Mutating a minibinder against a Xanthomonadales protein

The target is a polyhydroxyalkanoic acid system family protein from a Xanthomonadales bacterium.

Target sequence: MSSILIIHQHNCSKNEACQRAEHMLDDIANDYNLKIEHDGDGQIYFSGSGIQGEVEINHEEIHISASLGFLMLAFKPIISDKIKNKLEEIF

Starting binder sequence: NASERQEEELEEIFAKYGKSDAEFDELLDELAELSGDPEEEERFYESLEKQLEEFLENNKDSPEEIRRGSRRFLRRVRIKLAKVRAASQ

Here is the predicted structure of the unmutated complex.
């Protein structure tokens, strides 16, 4: 079971939503030392120390799920809120 | 399973940071820097305290070395939490 699960609506084309999500994740990755991997069709994987997860973008929604290690789980509410705020900013 | 993964994670943490109280404190200070303000810092320590308490209660059969490291780490978390609470009045 994922520690974090967020579903957010978007009104963009899938292509535009992917570009915005990739930009958001690249910014976050620079701040938190995450590796980002894109499969080129609306699936993005991220991983780092104590966090790993994925972003799935379809025509209507962006789905973010993350598993948190022991230490990072203590930050779960803070991380969830930051992701939700970022999504509100870009969508 | 989830218990075995938690044991493995704790073992790795203690191998890297568990040689002294000062190393645990340094780890906690590094993690607390992810907090944006004192209220978030307090909540981080409260959550970590609860996680360690739950681990010790739910994993009584874990190796003694891991349980002992967890109790030492928990003591450091409680000290940090008390300091943050005192500073915020």
């Amino acid at each position: 079971m994922s520690s974090i699960l967020i579903i957010h609506q978007h009104n963009c084309s899938k292509n535009e939503a992917c570009q915005r999500a990739e930009h958001m994740l690249d910014d976050i990755a620079n701040d938190y030392n995450l590796k980002i991997e894109h499969d080129g069709d609306g699936q993005i994987y991220f991983s780092g120390s104590g966090i790993q997860g994925e972003v799935e973008i379809n025509h209507e929604e962006i789905h973010i799920s993350a598993s948190l290690g022991f230490l990072m789980l203590a930050f779960k509410p803070i991380i969830s809120d930051k992701i939700k705020n970022k999504l509100e900013e870009i969508f | 399973n989830a218990s075995e993964r938690q044991e493995e994670e704790l073992e790795e943490i203690f191998a890297k940071y568990g040689k002294s109280d000062a190393e645990f404190d340094e780890l906690l200070d590094e993690l607390a820097e992810l907090s944006g303000d004192p209220e978030e810092e307090e909540r981080f320590y409260e959550s970590l305290e609860k996680q360690l308490e739950e681990f010790l209660e739910n994993n009584k059969d874990s190796p003694e070395e891991i349980r002992r490291g967890s109790r030492r780490f928990l003591r450091r978390v409680r000290i940090k939490l008390a300091k943050v609470r005192a500073a915020s009045q």

All structures and changes in binding described here come from computation, and none has been measured.

Candidate 1. L10K is expected to reduce affinity sharply relative to the starting design. L10, in the binder's first helix, rests against target F70, and with lysine there the binder cannot be placed reliably. A charged side chain is probably a poor substitute for leucine beside an aromatic ring. The starting design remains the running best.

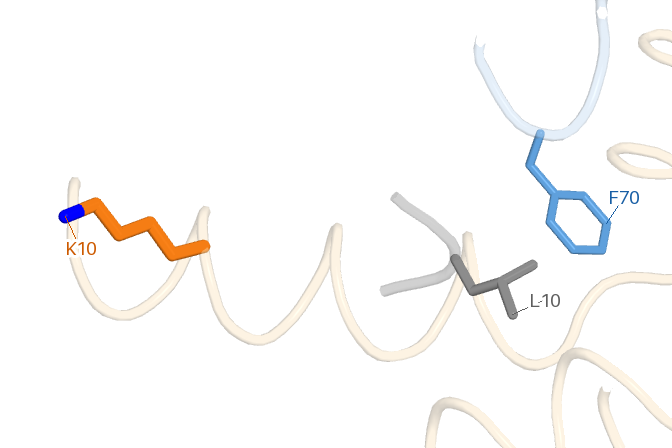
L10K near target F70, overlaid on the earlier design's pose, with the old side chain gray, the new one orange and target residues blue. Throughout, dashed lines are the polar contacts of just the one model drawn; the text counts only contacts that most of the models share.

Candidate 2. With L10N, E40M and Q51I, the binder is predicted to bind much worse. No dependable complex emerges. Besides making position 10 polar, the set changes E40, which touches target I78 from helix 3, and Q51, which hydrogen-bonds to the backbone of target F70 and A74. Isoleucine's side chain cannot make those bonds, but no single mutation can be blamed.

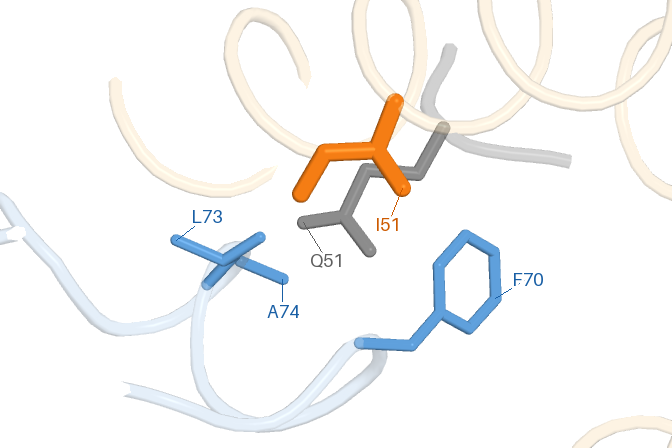
Q51I with target F70, L73 and A74.

Candidate 3. E40D, F44N and L48A, all in helix 3, are expected to reduce affinity greatly. In the running best, F44 lies against target A74 and F75, and L48 against target F70, L71 and A74. The variant's position on the target is uncertain, plausibly because asparagine and alanine take away much of the nonpolar surface that covers this patch.

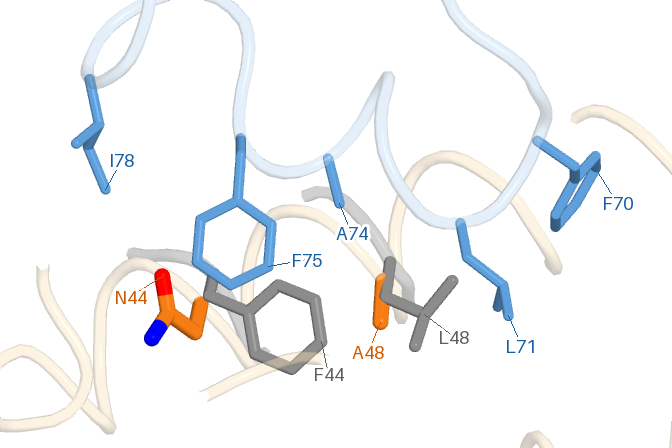
L48A and F44N, overlaid on the earlier pose, with target F70, L71, A74, F75 and I78.

Candidate 4. The pair E40K and F44Y is predicted to bind far worse. It yields no trustworthy binding mode. Lysine reverses the charge beside target I78 and near target K82, while tyrosine brings a hydroxyl to a ring that meets target A74 and F75. Either could be unwelcome.

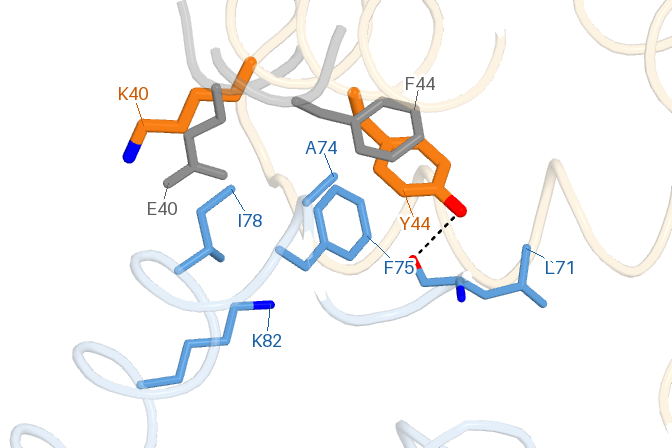
F44Y and E40K with target L71, A74, F75, I78 and K82.

Candidate 5. Q51K with L52D is expected to reduce affinity severely. Both helix 3 positions contact target F70 in the running best, and the variant has no well-defined placement. Aspartate puts a charge where leucine met the ring, and lysine replaces the amide that bonded to the target backbone. Their costs cannot be separated.

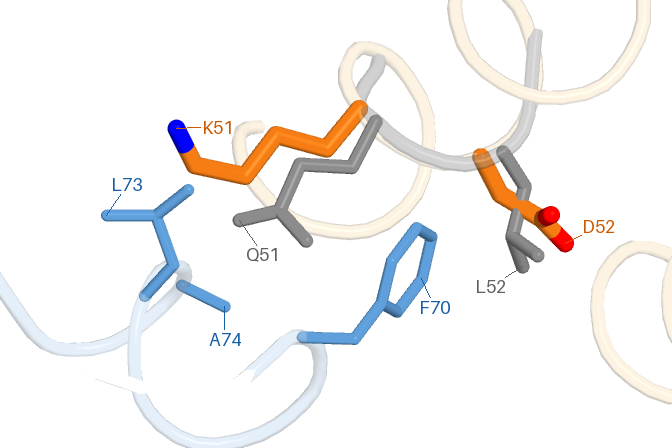
Q51K and L52D, overlaid on the earlier pose, with target F70, L73 and A74.

Candidate 6. Combining E9D, Q51I and L52Q gives a design predicted to bind much worse. E9, in helix 1, touches target G69 and F70 and hydrogen-bonds to the F70 backbone, which the shorter aspartate may not reach. The other mutations remove an amide and a leucine around the same target residue. The modelled complex is too uncertain to show which matters.

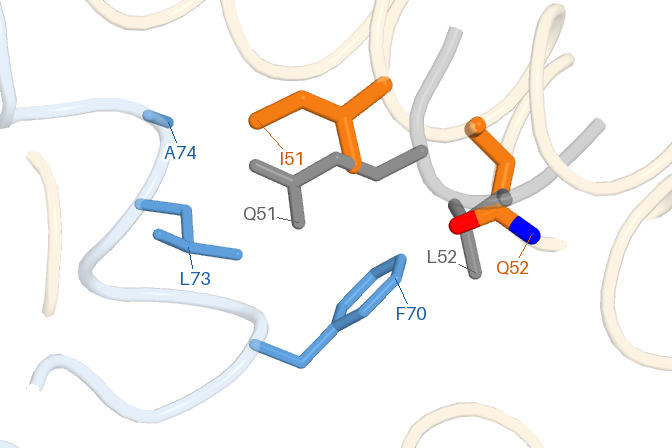
Q51I and L52Q with target F70, L73 and A74.

Candidate 7. S47N and S88N together are expected to enhance affinity. In helix 3, S47 simply touches target A74, whereas N47 keeps that contact and adds a hydrogen bond to the A74 backbone. Binder Q51 stops nestling against A74 but still bonds to it. Position 88, in helix 4, has no lasting target contact before or after, so the new bond is the likelier cause, though it is not tested alone. Both mutations enter the running best.

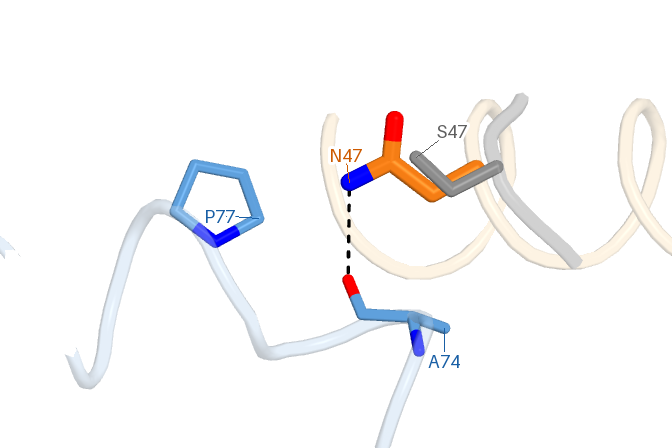
S47N with target A74 and P77.

Candidate 8. L52V leaves predicted affinity about unchanged. Valine touches target F70 just as leucine does, suggesting that a smaller nonpolar side chain is enough here. The running best keeps L52.

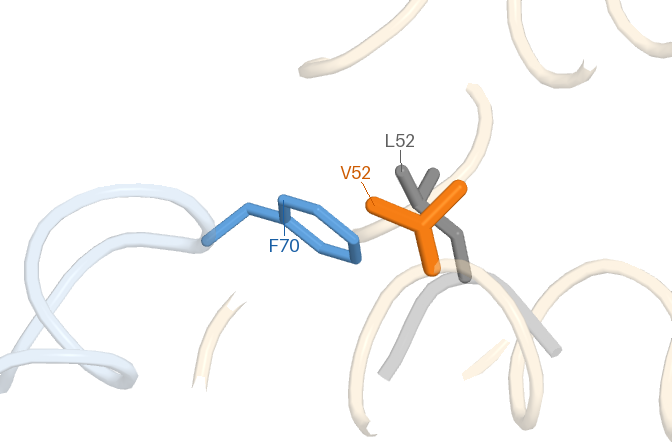
L52V with target F70.

Candidate 9. E40R is predicted to bind worse. In the running best, E40 both touches target I78 and forms a salt bridge with target K82. Arginine preserves the I78 contact but loses the bridge and sets a positive charge near the lysine, which probably explains the decline. Added contacts from binder L31 to target F75 and binder Q51 to target A74 do not compensate.

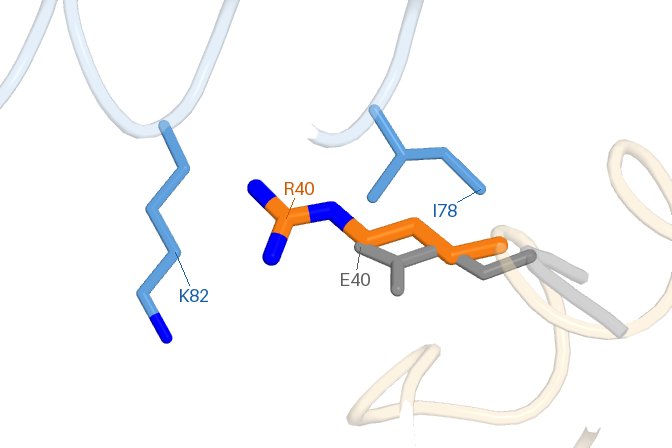
E40R with target I78 and K82.

Candidate 10. L27M, E40F and Q51Y are expected to reduce affinity by a wide margin. L27, in helix 2, normally meets target L71, and methionine is a fairly mild replacement. The aromatic substitutions are more drastic, removing the partner for target K82 and adding bulk beside target F70 and L73. With no credible complex to inspect, any crowding is conjecture.

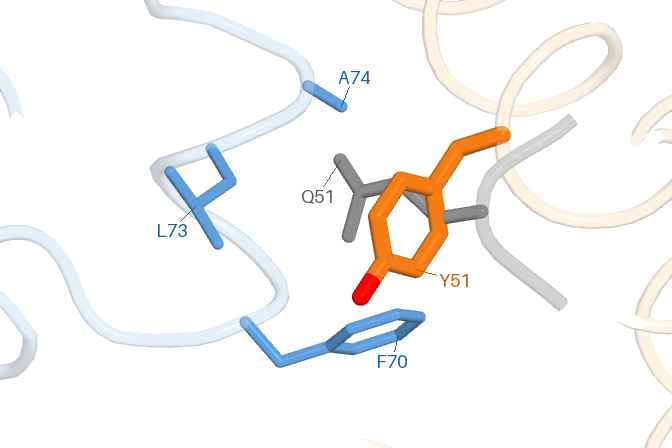
Q51Y with target F70, L73 and A74.

Candidate 11. With G36K, the design is predicted to bind better. G36 sits in the loop between helices 2 and 3 and only grazes target K82, and the new lysine makes no persistent target contact. The contacts therefore do not explain the gain, which might arise from the loop's shape or the binder's overall charge. K36 joins the running best.

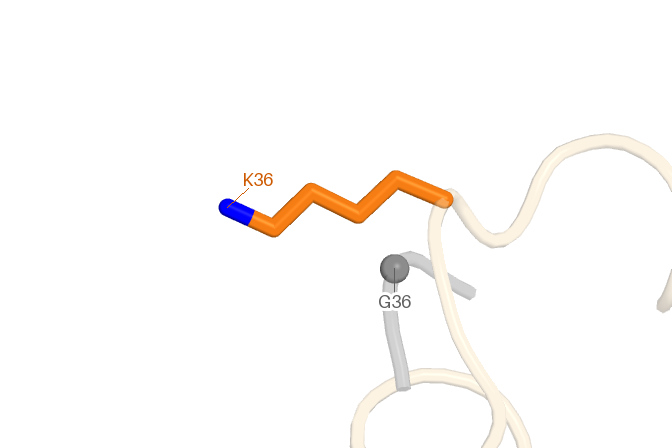
G36K, with no target residue close enough to be drawn.

Candidate 12. The set E9F, L34V and Q51V is expected to reduce affinity heavily. The binder no longer settles convincingly on the target. Neither phenylalanine nor valine offers a side-chain hydrogen bond to the target backbone around F70. In helix 2, valine also shortens a leucine that spans target Y32, M72 and F75. Any of these changes could contribute.

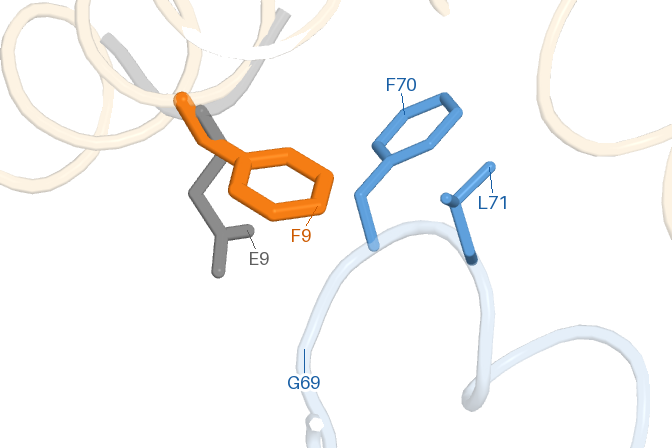
E9F, overlaid on the earlier pose, with target G69, F70 and L71.

Candidate 13. E40S is predicted to bind worse than the running best. Serine still touches target I78 but cannot form the salt bridge with target K82. Nearby, binder R43 loses its contact with I78 and its salt bridge with target D81, and binder L48 shifts from target A74 to F70. Since a neutral residue and a positive one both fall short, the negative charge of E40 appears useful in itself.

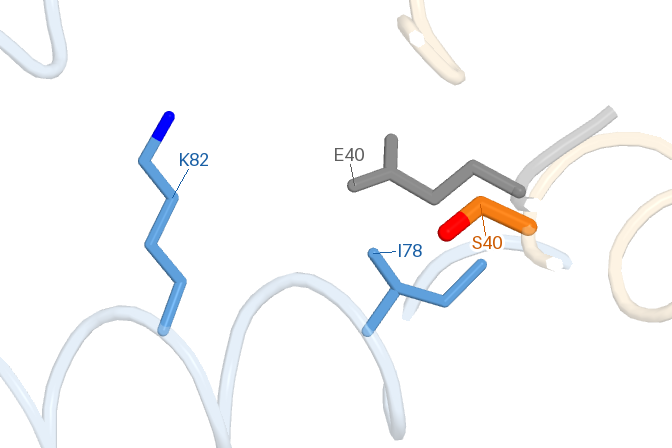
E40S with target I78 and K82.

Candidate 14. On its own, E9Q is expected to reduce affinity greatly. Glutamine retains both the contact with target F70 and the hydrogen bond to its backbone, and it also touches target G69. Farther away, binder L48 gains a contact with F70, while binder R43 disengages from target I78 and D81. The local contacts do not account for so large a drop, and E9 stays.

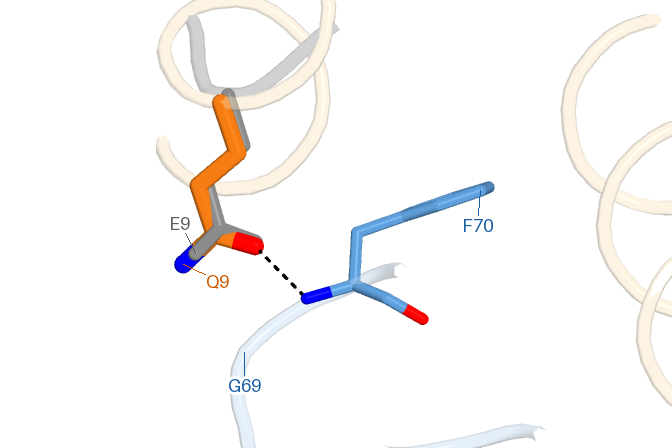
E9Q with target G69 and F70.

Candidate 15. E40D, L48I and Q51D produce a design predicted to bind far worse. Its placement is unreliable. Aspartate keeps the charge at position 40 but may be too short for target K82, isoleucine changes the shape that meets target A74, and D51 brings a charge close to the target backbone at F70 and A74. None of these effects is isolated.

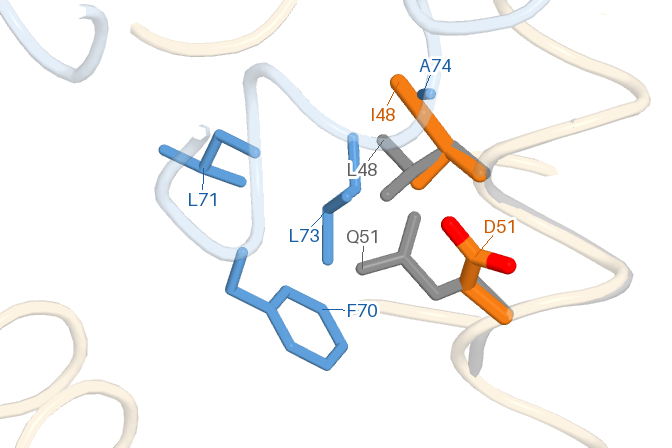
Q51D and L48I, overlaid on the earlier pose, with target F70, L71, L73 and A74.

Candidate 16. Pairing L34K with E40R is expected to reduce affinity steeply. K34 keeps the contact with target F75 but loses target Y32 and M72. R40 again gives up the bridge to target K82, and binder R43 lets go of target I78 and D81. Binder L31 gains target F75, and L48 trades target A74 for F70. E40R alone had a milder predicted cost in an earlier background, which suggests that a charge in place of L34 adds to the damage.

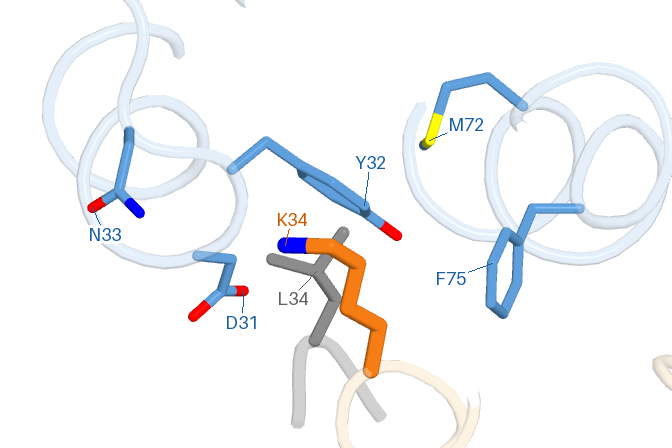
L34K with target D31, Y32, N33, M72 and F75.

Candidate 17. With E9Q, R43Q and Q51N together, the design is predicted to bind better. Q9 holds the same contact and backbone hydrogen bond with target F70 as E9. Q43, in helix 3, still touches target I78 but has no salt bridge to target D81. The shorter N51 gives up the backbone bonds and merely brushes target F70, L73 and A74. These contacts do not explain the gain, but they suggest that neither the D81 bridge nor the Q51 bonds are essential. Given candidate 14, the effect of E9Q seems to depend on its companions. All three mutations pass into the running best.

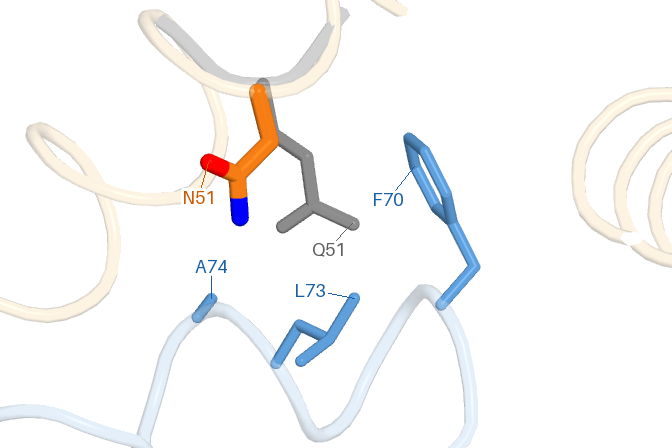
Q51N with target F70, L73 and A74.

Candidate 18. Q9E, F44I and L48D are expected to reduce affinity drastically. No clear binding mode remains. Glutamate at position 9 served in earlier designs, so suspicion falls more on losing the ring against target A74 and F75 and on placing aspartate against A74, although the three are not tested separately. The running best is unchanged.

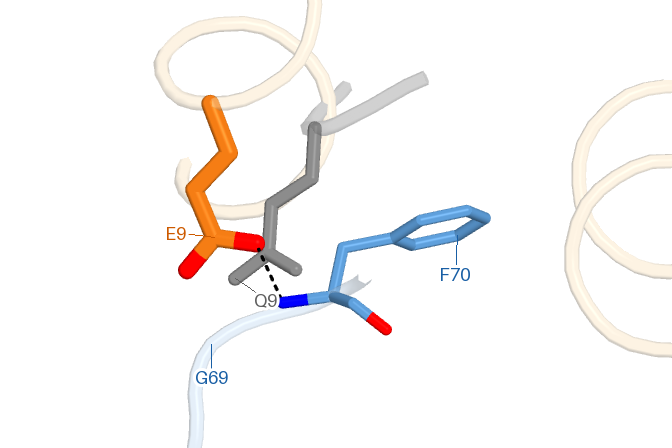
Q9E with target G69 and F70.

The best design overall is candidate 17, which carries E9Q, G36K, R43Q, S47N, Q51N and S88N. It has a confidently modelled interface and is predicted to bind far better than the starting design.

Final binder sequence: NASERQEEQLEEIFAKYGKSDAEFDELLDELAELSKDPEEEEQFYENLEKNLEEFLENNKDSPEEIRRGSRRFLRRVRIKLAKVRAANQ

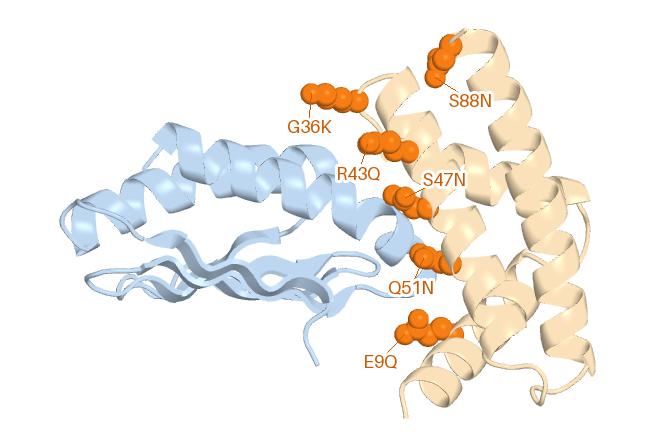
The final complex, with the target pale blue, the binder pale orange and side chains that differ from the start shown as orange spheres.

The predictions favor a largely nonpolar binder face over target F70, L71, A74 and F75. Binder L10 and L52, along with Q6 and Q9, surround target F70, while binder I13, L27, L31 and F73 meet target L71. Binder L34 spans target Y32, M72 and F75, binder F44 covers target A74 and F75, and binder L48 adds to the A74 contact. Valine is tolerated at position 52. Charged or polar replacements at 10, 34, 44, 48 and 52 are best avoided, although only L10K is tested alone.

Around that face, the predictions favor a few well-placed polar side chains. Glutamate at binder position 40 pairs with target K82 and does better than arginine or serine. Asparagine at 47 bonds to the backbone of target A74 and touches target P77. Position 9 bonds to the backbone of target F70 as either glutamate or glutamine, but glutamine is favored only in the company of Q43 and N51. Every candidate with a nonpolar, aromatic or charged residue at 51 fares poorly, always alongside other mutations, so an amide is the safer choice there. Lysine at loop position 36 is also favored, even without a stable contact to the target.